Reading a nanobody interface on a winged helix protein

The starting design is a nanobody set against a winged helix DNA-binding domain-containing protein.

Target sequence: MYNELDPVLSTPVRLAVVSALIKMKQADFSYLMEITKTTQGNLSHQLKKLNEAEYIEVIKTFKGNYPHTICKLTAKGRKAFEKYVEDIKKYLHL

Starting nanobody: QVQLQESGGGLVQAGGSLRLSCAASGRTFGIDYMGWYRQAPGKERELVATIMRDGNARYADSVRGRFTIARDNAKNTVYLQMNSLNPEDTAVYYCNAIDDPYGGVYRTHYWGQGTQVTVSS

In silico complex, binder last:
């Protein structure tokens, strides 16, 4: 009846990151700071957790000639988010 | 926790070549980018070239076509082959390494002590 919610996605910051990446295809650290309104240390920690779960991919690239890092949602992350949405509907009586 | 040691600088005549080397030691596991910057007297330090672990590289416009950056991940070493040198290339060249797991201000820049390159006319 009530399925356990994915503990990786059951943190506001990690849920917000994955939700944003559903919509945006990719994001850098600065944008994720803006939307999550958390500290830089906490965001870095939460991205590490998402990366370890293989829900996001961290891509090293360039912006112009300079180093730049972006995140993208993986297929596994997308499926996990879709399942999370279905599971939480039961808690919300939807 | 990363140390960088440059070598290969010196005096060379215009049109000549030099090869710079930079070996990284310490906790090098997280080094995503290595590269070279330079600083001439009275100027700000500027990017020369940078290279990712996969070999993808970028160059300043002033050196494109003349300089080649290469990386040996097994030796934690980056190289800068400098061809067709001119007096404007005279500078202190600094090795750089970046630990940048997710971007943001938590990226860490490591710098060498620099090696002098002097190009005479």

Residues are numbered sequentially along each chain, not by an antibody scheme. All structures here are computed, and every outcome is a prediction drawn from the modelled interface rather than a measurement.

The binder's CDR1 and CDR2 loops, helped by framework L47, gather around the target's strands and connecting loop from K60 to T69. CDR3 touches these strands too, and reaches across to the helix running from target Q40 to N51. Each round below mutates the best design so far and is compared with it.

Round 1 makes T50→M in CDR2 and V105→P in CDR3. T50 rests against target F62, and V105 against target Q40. The pair is predicted to improve binding and is kept. M50 now reaches target P67 as well, and P105 adds target F29, though binder Y102 loses target N51. Both new side chains plausibly cover more nonpolar surface, but their shares cannot be separated.

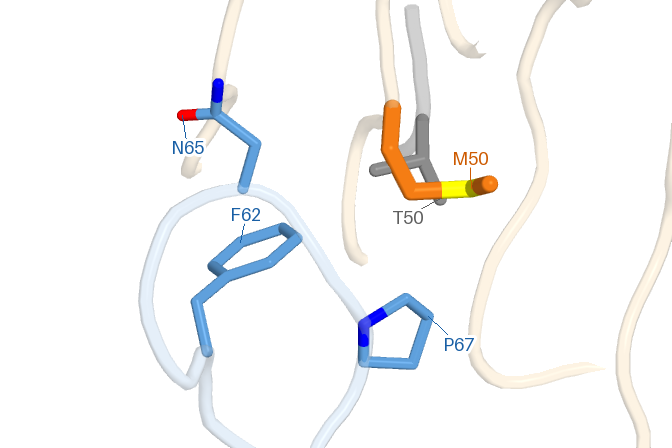
T50→M beside target F62, N65 and P67, with the old side chain gray, the new one orange and target residues blue. In every panel, a dashed line is a polar contact in that particular model; the discussion ignores those that don't recur across predictions.

Round 2 tries Y33→F and Y102→R. Y33, in CDR1, lies against target K60, F62 and P67 and hydrogen-bonds to the backbone of target T61 and H68. Y102, in CDR3, covers target L47, K48 and V58. Predicted affinity falls sharply, and both are dropped. F33 keeps the packing but has no hydroxyl for the hydrogen bonds. R102 touches only target K48, a like charge, so either change could be costly.

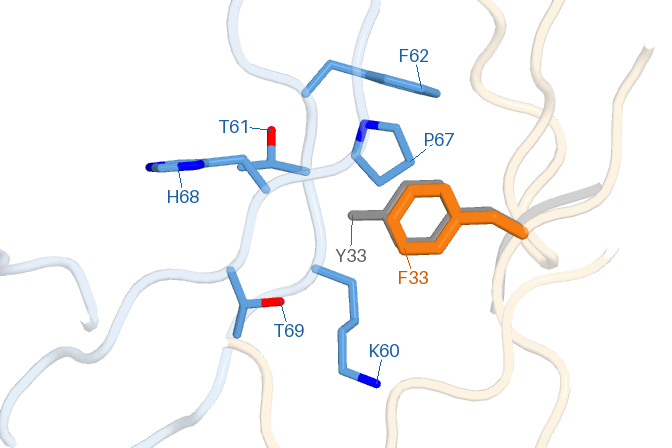
Y33→F among target K60, T61, F62, P67 and H68.

Round 3 pairs Y33→I with R58→W. Y33 supplies the packing and backbone bonds just described, while R58 in CDR2 leans on target F62 and N65. The variant scores far below the best design so far and is discarded. It cannot be placed reliably on the target, so there are no new contacts to read. Isoleucine lacks both ring and hydroxyl, and tryptophan is bulky, but blame remains uncertain.

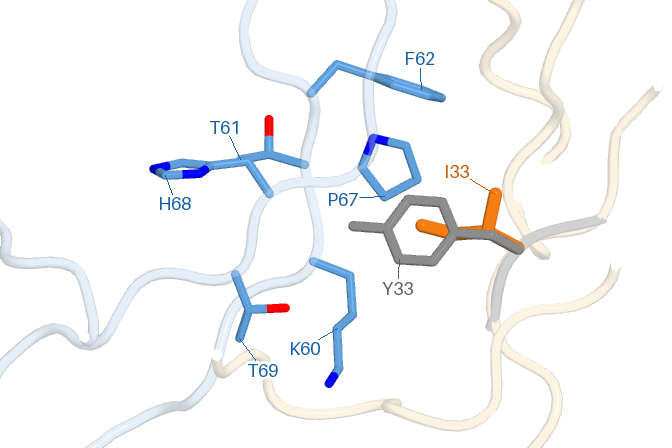
Y33→I, laid onto the earlier design's pose, near target K60, T61, F62, P67 and H68.

In round 4, I51→V and R58→Y both alter CDR2. I51 only grazes target F62, whereas R58 sits against target F62 and N65. These mutations are predicted to impair binding severely and are not kept. V51 makes no lasting contact, and Y58 retains arginine's partners. Nearby, however, binder L47 loses target Y66, M50 loses target P67, and Y59 loses its backbone bond to target N65, suggesting that this whole edge has shifted.

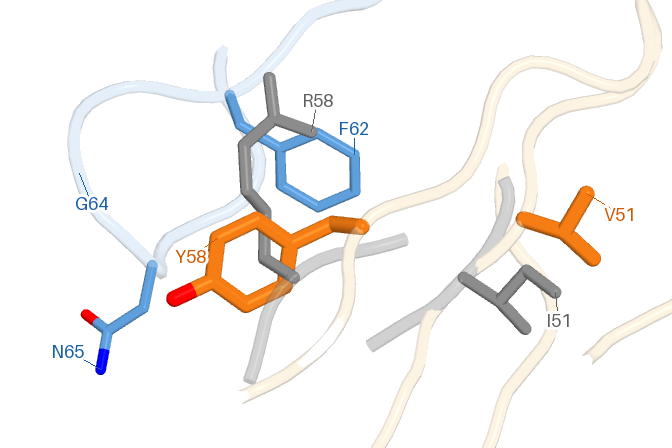
R58→Y and I51→V, with target F62, G64 and N65.

Round 5 brings D32→Q and Y102→L. D32 in CDR1 forms a salt bridge with target K60, and Y102 spans target L47, K48 and V58. The result scores below the best design so far, which stays in place. Neutral Q32 still touches the lysine but cannot pair with its charge, and the smaller L102 no longer reaches target L47. Binder R107 also loses its bond to the target P67 backbone. These losses probably outweigh a new contact between P105 and target S44.

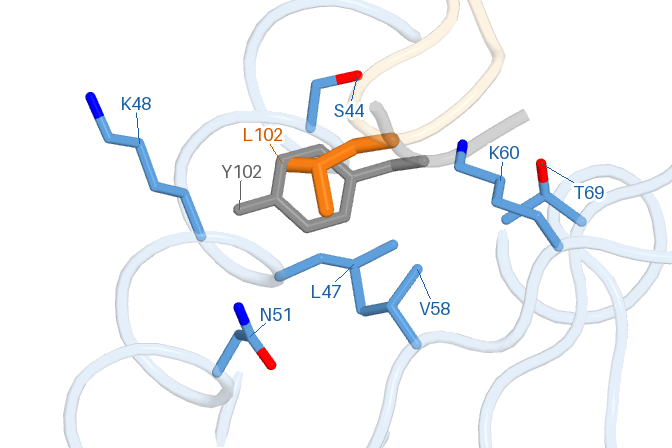
Y102→L among target S44, L47, K48, N51 and V58.

Round 6 combines R58→N, at the contact with target F62 and N65, and Y102→I, at the patch of target L47, K48 and V58. Modelled affinity drops steeply, so neither is retained. N58 gains a hydrogen bond to the target G64 backbone, but I102 loses target V58, and binder M50 and Y59 again lose their holds on target P67 and N65. A new hydrogen bond apparently need not repay looser packing.

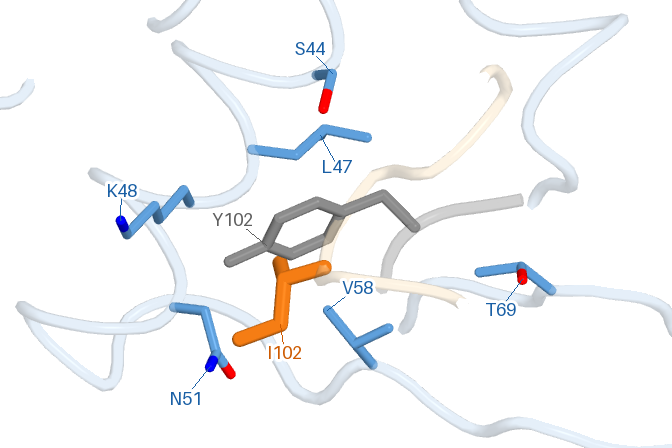
Y102→I beside target L47, K48, N51 and V58.

Round 7 tests Y33→I with P105→A. The tyrosine is bonded to the target's strands, and the proline meets target F29 and Q40. Predicted binding is much weaker, and the pair is set aside. Again no dependable pose emerges. Y33→I has now given this result with different partners, making it the likelier cause.

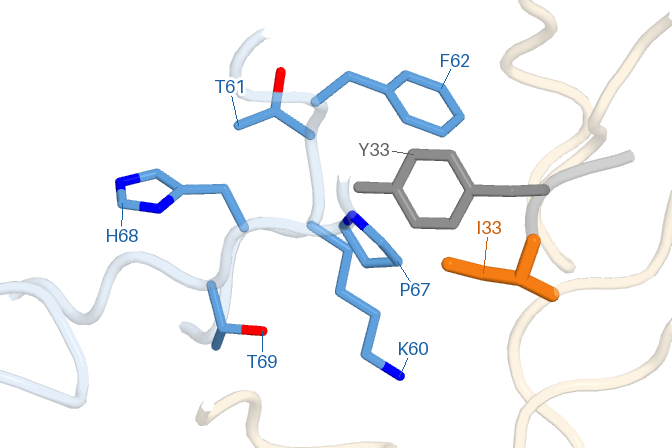
Y33→I with target K60, T61, F62, P67 and H68.

Round 8 introduces Y33→V and N56→S. Y33 sits among target K60, F62 and P67, while N56 in CDR2 merely brushes target F62. This variant scores far below the best design so far and is dropped. Its placement is also uncertain. Since N56 contributes little contact, the simplest inference is that a short, branched side chain cannot stand in for Y33.

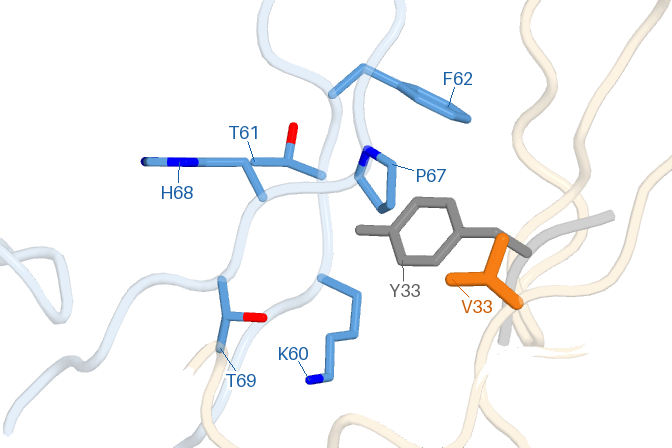
Y33→V with target K60, T61, F62, P67 and H68.

Round 9 makes R58→Q and P101→R. R58 contacts target F62 and N65, and P101 in CDR3 hydrogen-bonds through its backbone to target K60. Predicted affinity falls, and both are left behind. The new residues preserve those contacts, and binder N56 settles against target F62, but M50 loses target P67. That loss also accompanied R58→Y and R58→N, hinting that arginine helps hold its neighbours in position.

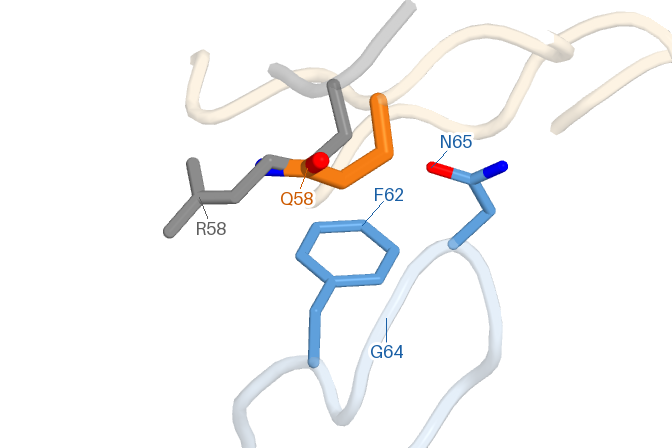
R58→Q near target F62, G64 and N65.

Round 10 tries M52→T in CDR2 and Y106→E in CDR3. M52 lies along target K60, T61 and F62, and Y106 against target G41 and S44. The variant scores above the best design so far and replaces it. T52 keeps target K60 and F62, while E106 trades the ring's packing for a hydrogen bond to target S44. A carboxylate suits a serine hydroxyl, which may explain the gain, though neither mutation is tested alone.

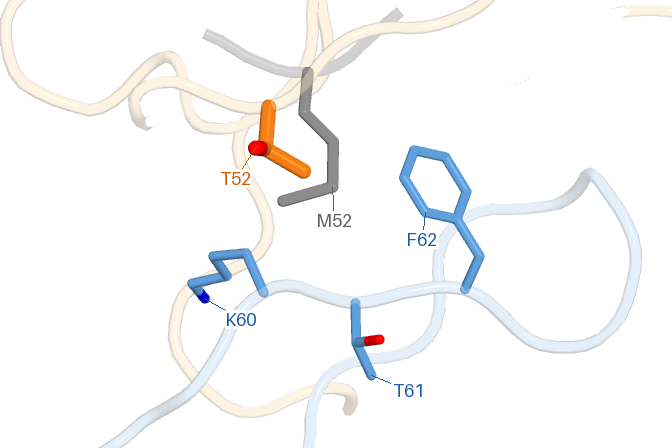
M52→T beside target K60, T61 and F62.

Round 11 pairs R58→L with Y102→I. R58 still meets target F62 and N65, and Y102 now covers target N51 along with L47, K48 and V58. The change is predicted to impair binding and is not adopted. L58 keeps the same partners, and I102 loses target N51 but gains a backbone bond to target S44. The salt bridge to target K60 passes from binder D32 to D100. Binder L47 and Y59 lose target Y66 and N65, so loosening along the target's loop may contribute.

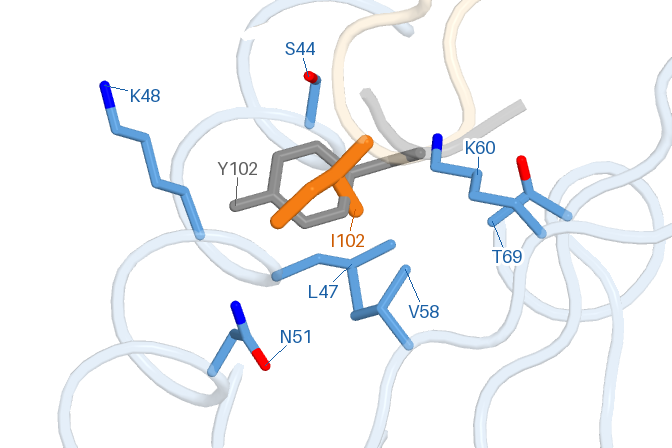
Y102→I among target S44, L47, K48, N51 and V58.

Round 12 makes Y33→F and D100→E. Y33 bonds to the backbone of target T61 and H68, while D100 in CDR3 bonds to target T69 and, through its own backbone, to target K60. Computed affinity declines, and the pair is dropped. E100 preserves both interactions, whereas F33 packs in the same place without hydrogen bonding. The missing hydroxyl is the more likely explanation.

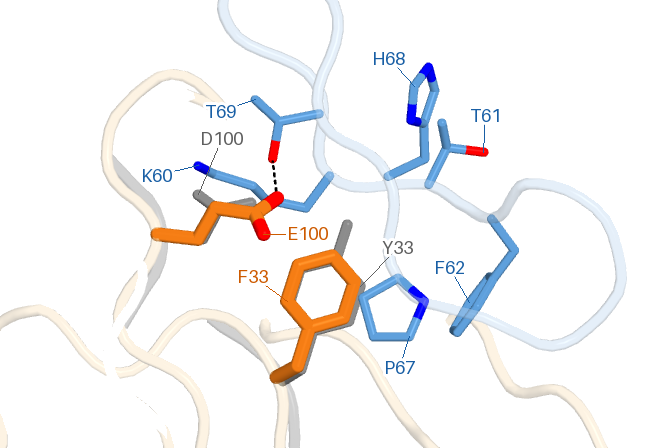
Y33→F and D100→E, with target K60, T61, F62, P67, H68 and T69.

Round 13 applies D32→L and R107→M. D32 pairs with target K60, and R107 in CDR3 bonds to the target P67 backbone. The design scores far below the best so far and is discarded. No trustworthy pose is found. Both mutations replace a charged partner with a nonpolar one, which could matter, but no contacts are available to confirm it.

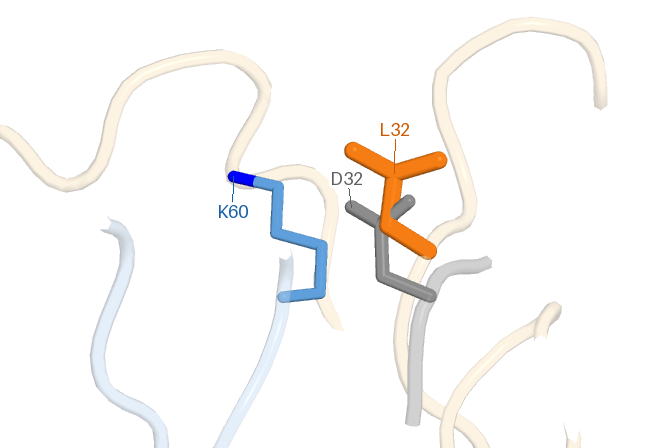
D32→L beside target K60.

Round 14 combines Y33→H, at the tyrosine bonded to target T61 and H68, with G103→M, at a CDR3 glycine that just skims target F29 and T69. Predicted affinity falls a long way, so neither is kept. H33 retains only the T61 hydrogen bond. M103 touches a broad patch including target F29, L47, V58 and C71, but binder Y102 loses target L47, and D32 and P101 lose their bonds to target K60, whose salt bridge moves to D100. The methionine may be crowding out its neighbours.

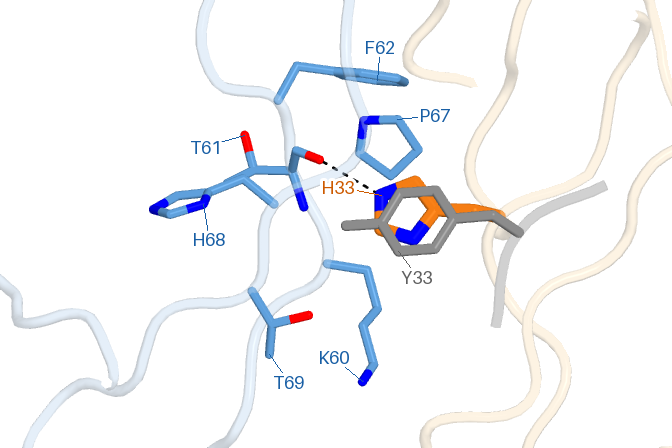
Y33→H among target K60, T61, F62, P67 and H68.

Round 15 tests Y59→T in CDR2 and P101→R. Both old residues hydrogen-bond through their backbones, Y59 to target N65 and P101 to target K60. The mutations are predicted to improve binding and are carried forward. R101 keeps its bond, but T59 hardly meets target N65, and binder D100 and R107 lose their bonds to target K60 and P67. The contacts do not explain this gain. It does suggest that R58→Q was the liability in round 9, although the background differs.

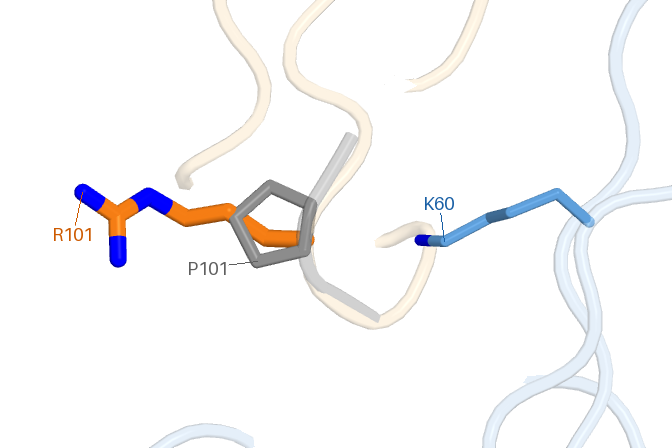
P101→R beside target K60.

Round 16 makes D32→V and P105→H. D32 holds the salt bridge to target K60, and P105 sits against target F29 and Q40. Modelled binding weakens greatly, and both are dropped. V32 cannot form the salt bridge, and H105 gains a backbone bond to target Q40 but leaves target F29. Binder M50 and L47 also lose target P67 and Y66. New hydrogen bonds from binder N56 and R58 apparently do not compensate.

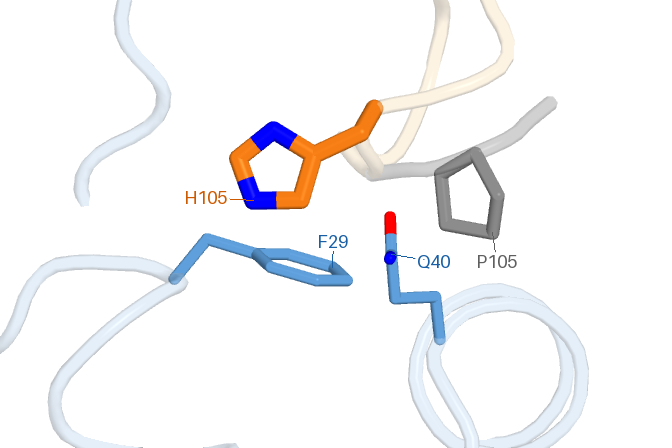
P105→H with target F29 and Q40.

The overall best is the round 15 design, carrying T50→M, M52→T, Y59→T, P101→R, V105→P and Y106→E. It scores far above the start, and its predicted interface is confident.

Final nanobody: QVQLQESGGGLVQAGGSLRLSCAASGRTFGIDYMGWYRQAPGKERELVAMITRDGNARTADSVRGRFTIARDNAKNTVYLQMNSLNPEDTAVYYCNAIDDRYGGPERTHYWGQGTQVTVSS

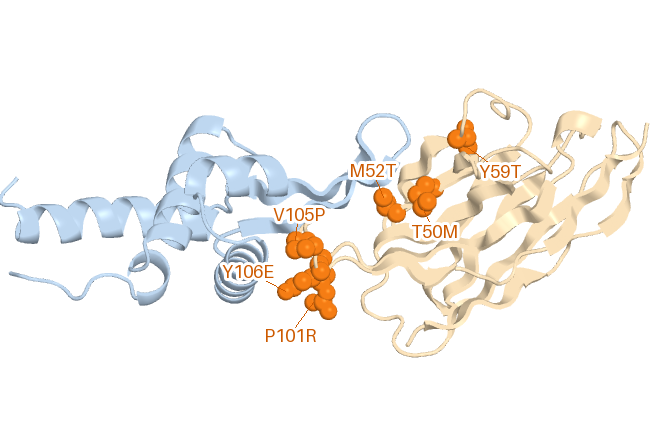
The whole final complex, with the target pale blue, the binder pale orange and side chains that differ from the start as orange spheres.

Because mutations always come in pairs, the lessons for single positions are inferences. The predictions favor tyrosine at binder position 33, with its ring against target F62 and P67 and its hydroxyl reaching the backbone of target T61 and H68. They also favor aspartate at 32 opposite target K60, arginine at 58 beside target F62 and N65, and tyrosine at 102 across target L47, K48, N51 and V58. Every variant replacing one of these scores lower.

Around that core, the predictions favor methionine at 50 and proline at 105 for nonpolar contact, and glutamate at 106 for target S44. Threonine at 52 and 59 and arginine at 101 fit, for less clear reasons. They argue against small branched residues at 33, losing the charge at 32, and added contacts, such as those from methionine at 103, that come at the expense of established ones.